# Designing a minibinder against an ASCH domain-containing protein

The target is an ASCH domain-containing protein, and the sequence used here may be one domain of it. Its binding site combines a patch of beta strands with the helices and loops around them, offering many aromatic and methionine side chains and several glutamates.

Target sequence: MTSETETPECCPPFDPAPWDGKLFEWKNKKFIKDSVTTQNYMPLNFGEVVMRMNEKVARAGAEIPDWLGLSDHTSESNMDIYLAVDREVDGAENLTLSGKFLSKVYEGAFEKTGEWCADFEGYAKGRGLEIKKWYMWYTTCPTCAEKYGKNYVVILAEVQ

Starting binder, 93 residues in four helices: SFKDFIKAVEKNEDLTVFYPAMIQLIFSLLKMVFEAKKNGEDDVEKIRKILRKQYESMKKKVKDRGGDPEVLKMLEEFYKEAEEQLISFLKKN

Every structure and binding effect described here is a computed prediction, and none has been measured.

The binder's helix 2 runs through the site, from target F110 past F46 to W67. Helix 1 lies against target Y41 and W134, helix 3 reaches target P142, and helix 4 follows the target helix that carries F46 and M51. Each trial makes one change to the baseline, the best design so far.

## The middle of helix 2

What happens when binder L29 becomes lysine? L29K is expected to hurt badly, so the baseline stays. The leucine rests against target F46, V50 and M51, a nonpolar patch. The lysine leaves that patch and only grazes target E9, while the whole binder shifts and its Y19 and M22 lose target M42. Burying a charge among such side chains is costly, which probably explains the displacement.

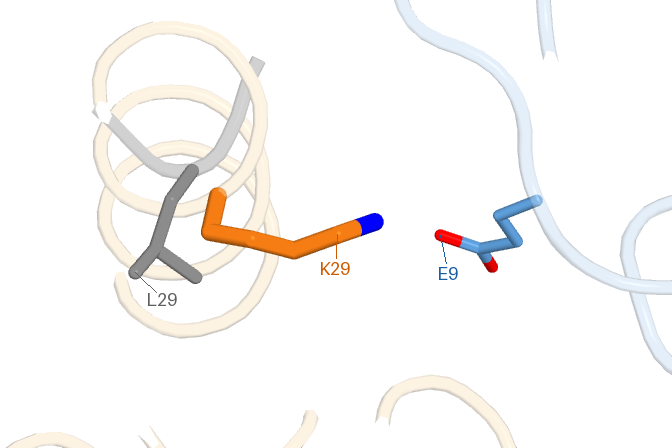
L29K near target E9, with the old binder laid onto the new pose, the old side chain gray, the new one orange and target residues blue. Only one of the repeated predictions is pictured each time, with dashes for its possible hydrogen bonds; the description keeps to bonds found in a majority of the models.

What about an uncharged polar residue there? L29Q is expected to hurt too, though less, and is dropped. Glutamine keeps none of the leucine's contacts with target F46, V50 and M51 and finds no lasting replacement. Binder A82 and Q85, on helix 4, also lose target F46 and G47. Together the two trials suggest that this position needs a hydrophobic side chain, and that a charge is worse than an amide.

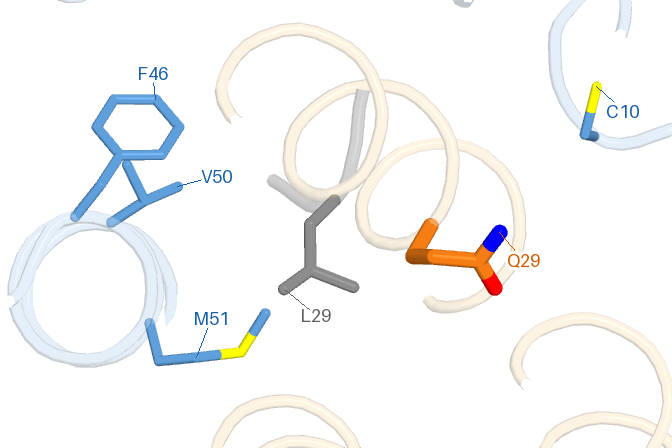
L29Q with target C10, F46, V50 and M51.

## Beside target Y41 and F110

Does the length of the acidic side chain at binder position 4 matter? D4E is expected to make no real difference and is not kept. Aspartate and glutamate both just brush target Y41. The change preserves the charge at the edge of the interface, where an extra methylene seems to have little to do.

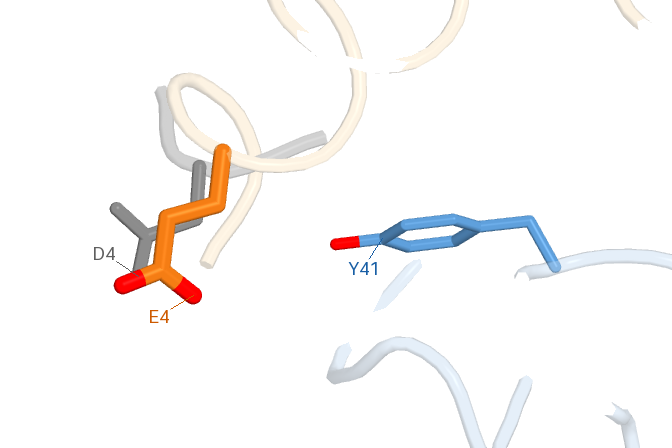
D4E beside target Y41.

How does the design respond to a long side chain in place of binder A21? With A21R, predicted binding stays about level, and the alanine remains. Alanine only just reaches target F110, whereas arginine lies against it. Arginine can pair well with aromatic rings, but it also gives up flexibility and some hydration to do so. A new contact is not automatically a gain.

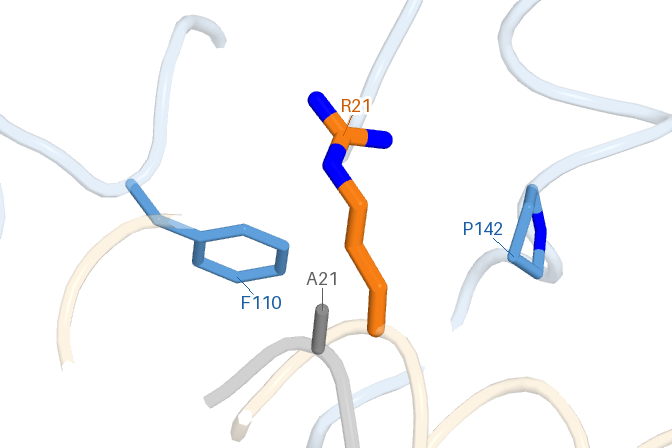
A21R with target F110 and P142.

What does a hydroxyl on the ring of binder F5 do? F5Y is expected to help, and it enters the baseline. Tyrosine sits against target Y41 and H73 just as phenylalanine does, while binder T16 loses its contact with target E111. Both of the ring's partners have polar groups, so a ring with a polar tip may suit them better. That is an inference, since this model shows no new hydrogen bond to account for the gain.

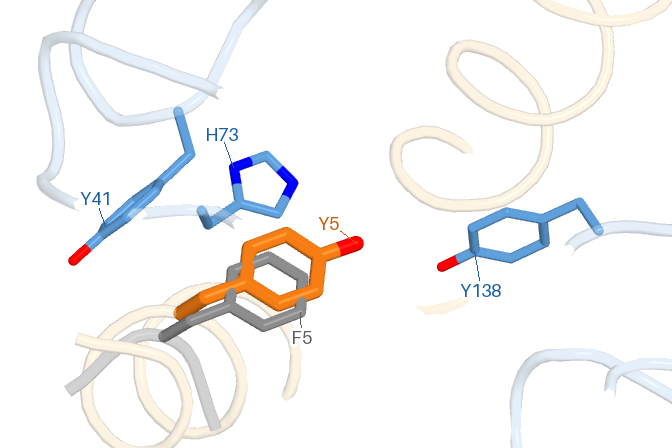
F5Y with target Y41, H73 and Y138.

## Helix 4 and the start of helix 2

What follows from shortening binder E81 to aspartate? E81D is expected to hurt and is set aside. The glutamate skims target L44, and the aspartate instead skims target G47 and E48. Elsewhere some contacts form, but the salt bridge from binder K3 to target E121 disappears. Aspartate is less comfortable in a helix than glutamate, which may contribute, but such faint local contacts do not settle the cause.

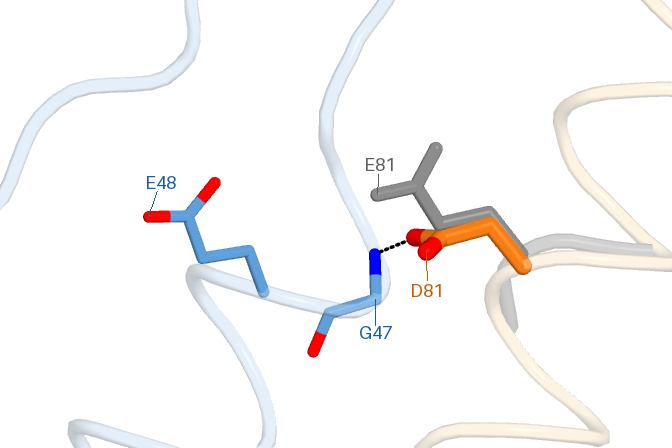
E81D with target G47 and E48, the old binder laid onto the new pose.

How does isoleucine compare with tyrosine at binder position 19? Y19I is expected to leave binding much as it is, so the baseline keeps tyrosine. Y19 nestles against target Y41 and M42 and forms a hydrogen bond to the backbone of target N40. Isoleucine keeps the packing and gives up the bond. Nonpolar contact appears to be the main job of this position.

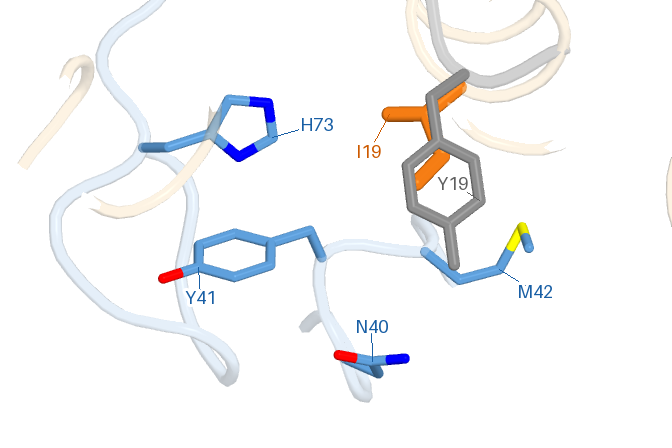
Y19I with target N40, Y41, M42 and H73.

Does a residue away from the target, such as binder V71, affect the result? V71T is expected to hurt, and valine stays. Neither side chain makes lasting contact with the target. Binder Y19 loses its bond to target N40, but the previous trial loses that bond without penalty. The contacts leave the result unexplained, although replacing a methyl with a hydroxyl could unsettle helix 4 or its packing within the binder.

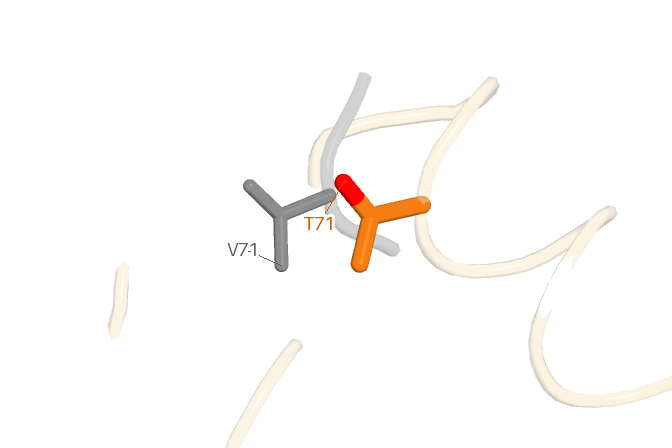
V71T, with no target residue close enough to be drawn.

## The amino terminus

What is the effect of removing the side chain of binder S1? For S1G the prediction is a large loss, and the change is discarded. Serine and glycine make the same backbone hydrogen bond with target T74, so the local contact offers no explanation. Farther away, binder A21, M22 and I26 lose target F110, M42 and P43 respectively, while other contacts appear. Serine often caps the start of a helix, and a more flexible glycine might loosen helix 1.

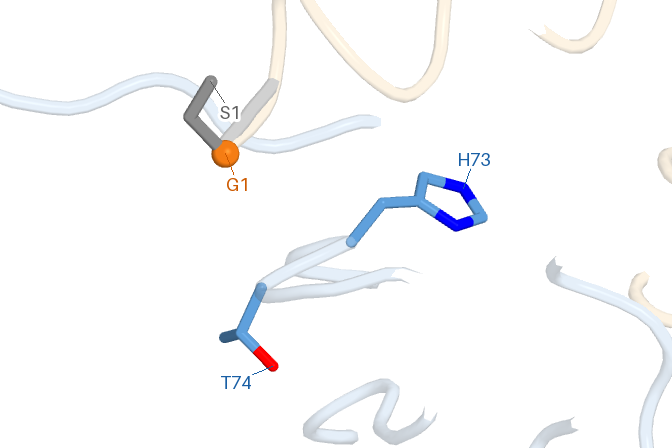
S1G with target H73 and T74.

What does leucine do in place of binder F2? F2L is expected to have little effect and is not carried forward. Both residues fit against target C117, W134 and M136. The backbone bond of binder S1 moves from target T74 to H73, and binder I6 picks up target T113. This pocket seems to accept a sizeable hydrophobic group with or without a ring.

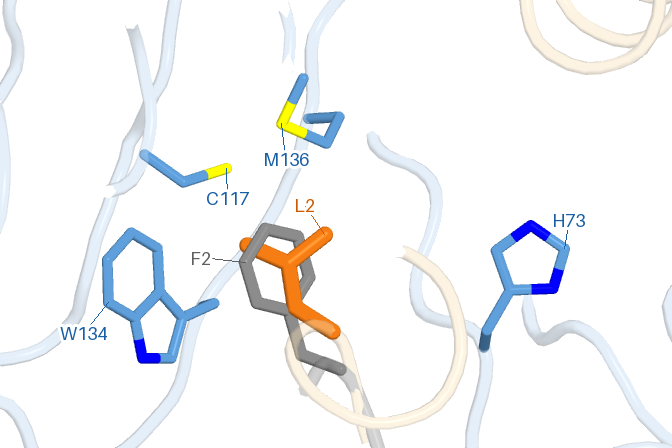
F2L with target H73, C117, W134 and M136.

## Along helix 2 and its neighbors

How does the same substitution fare at binder F34? F34L is expected to hurt severely, so phenylalanine stays. F34 lies against target V57 and W67, and its backbone forms a hydrogen bond to target N54. Leucine loses that bond but still touches both residues, and it adds target A58 and I64. A flat ring may fit the tryptophan in a way that a branched chain cannot. As the contrast with position 2 shows, a conservative change has to be judged in its own pocket.

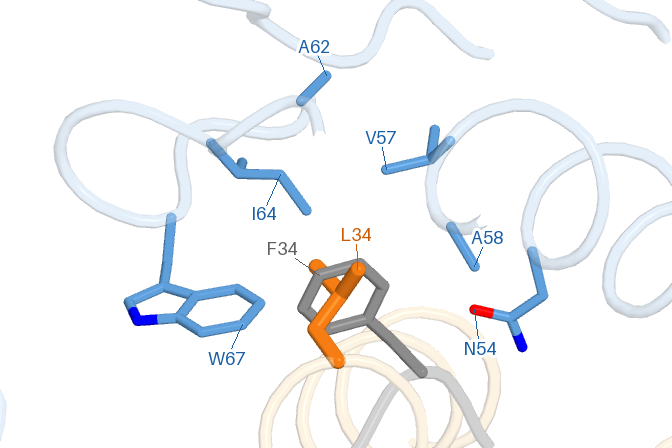
F34L with target N54, V57, A58, A62, I64 and W67.

What happens if binder I26 becomes glycine? I26G is expected to help, and it joins F5Y in the baseline. Isoleucine presses on target P43 and F46, whereas glycine only grazes target F46 and V50. Its neighbors make new contacts, binder F27 with target F46 and binder L29 with target M51, though a few others are lost. Glycine usually destabilizes a helix, but here the space it leaves may let helix 2 settle more closely around target F46.

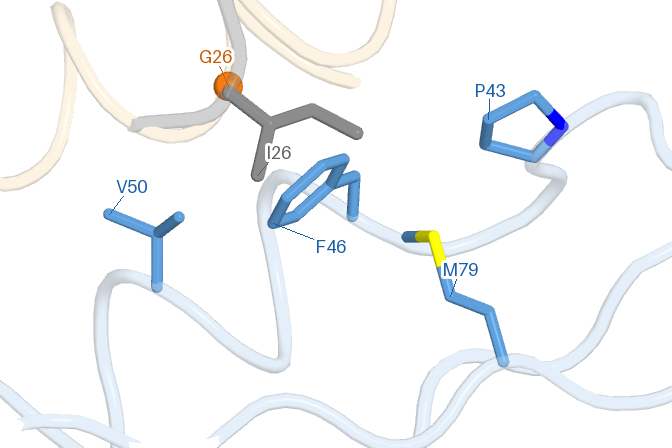
I26G with target P43, F46, V50 and M79.

On this baseline, what does the hydroxyl of binder Y19 contribute? Y19F is expected to be roughly neutral and is left out. Phenylalanine stays against target Y41 and M42 but cannot bond to target N40. Elsewhere, binder E10 gains a hydrogen bond to the backbone of target G114. Once more, the bond to N40 looks dispensable.

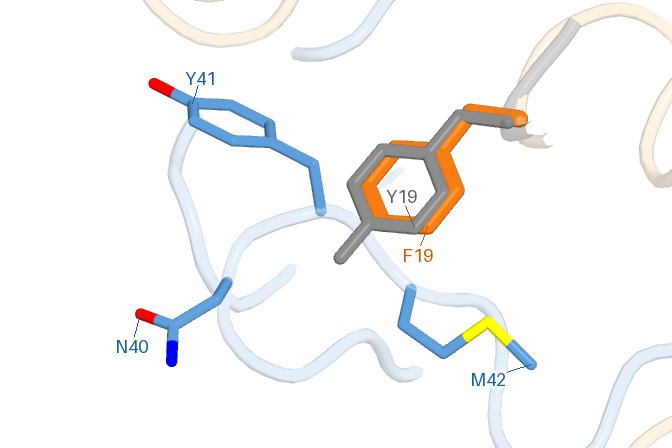
Y19F with target N40, Y41 and M42.

How does an aromatic ring compare with the amide of binder Q24? Q24F is expected to hurt, and glutamine is retained. Q24 lies against target F110, Y138 and T140, with hydrogen bonds to the T140 backbone and to target N151. Phenylalanine keeps F110 and Y138 and packs against target N151 and V153, but makes neither bond. Binder S28 also loses target C141. The likely cost is that polar target groups are covered without being given a partner.

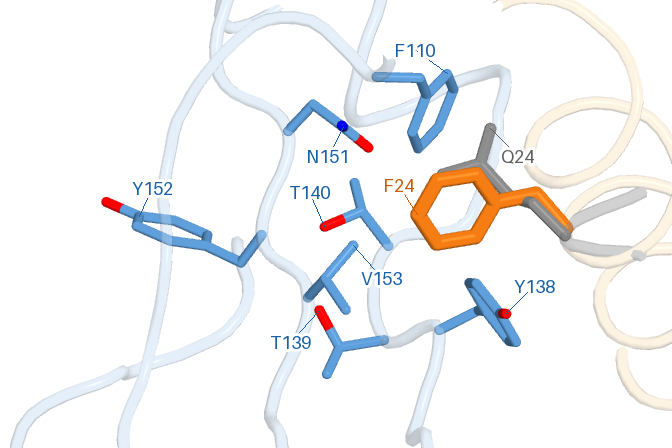
Q24F with target F110, Y138, T139, T140, N151, Y152 and V153.

What does isoleucine at binder position 19 do now that position 26 is glycine? This time Y19I is expected to help, and it becomes part of the baseline. As before, it keeps target Y41 and M42 and gives up the bond to target N40. Now, however, binder L15 also reaches target M42, and binder M22 regains target P43. The smaller side chain may let this end of the helix close in once I26 is gone, so the value of a change can depend on its surroundings. Binder F34 loses its backbone bond to target N54 here, which suggests that losing this bond does not by itself explain the F34L result.

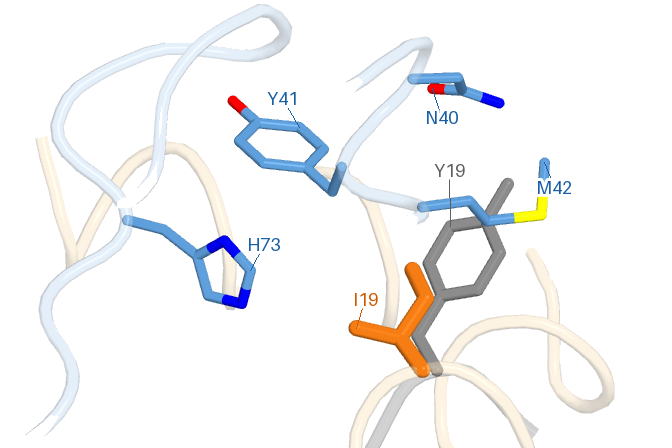
Y19I with target N40, Y41, M42 and H73.

What comes of shortening binder Q54, on helix 3, to asparagine? Q54N is expected to change little, so the baseline stands. Glutamine touches target P142 and forms a hydrogen bond to target T143, while asparagine keeps only the proline contact. Meanwhile binder L29 gains target V50, and binder F34 recovers its bond to target N54. The bond to T143 is either worth little or offset by these gains.

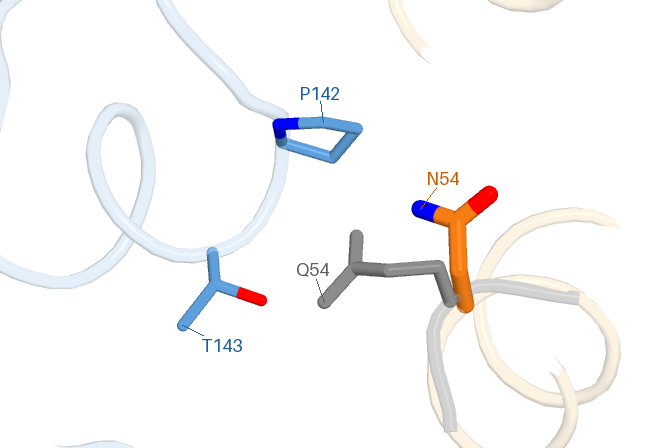
Q54N with target P142 and T143.

## What the target wants from a binder

The best design carries F5Y, I26G and Y19I. It is predicted to bind far better than the starting design, and its interface is modelled with confidence.

Final binder sequence: SFKDYIKAVEKNEDLTVFIPAMIQLGFSLLKMVFEAKKNGEDDVEKIRKILRKQYESMKKKVKDRGGDPEVLKMLEEFYKEAEEQLISFLKKN

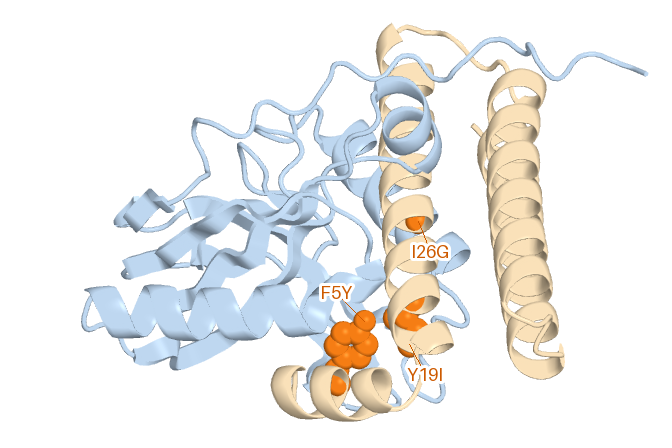
The final complex, with the target pale blue, the binder pale orange and the side chains that differ from the start as orange spheres.

The predictions favor an interface carried largely by helix 2, with different chemistry at each point along it. Binder position 29 needs a hydrophobic side chain facing target M51, and position 34 prefers phenylalanine to leucine against target V57 and W67. Position 24 suits glutamine, which can bond to target T140 and N151. Beside target F46, glycine is favored over isoleucine at position 26. With that glycine present, isoleucine is favored over an aromatic ring at position 19, against target Y41 and M42.

On helix 1, the models prefer tyrosine at position 5, against target Y41 and H73, and accept phenylalanine or leucine at position 2, against target W134 and M136. Binder positions 4, 21 and 54 tolerate the changes tried. Binder I23, F27, L30, F78 and F89 add hydrophobic packing in the final model, but no trial tests them.

The predictions argue against a polar or charged residue at binder position 29, phenylalanine at 24 and leucine at 34. They also disfavor glycine at 1, threonine at 71 and aspartate at 81, possibly because the binder's own helices depend on residues that have little side-chain contact with the target.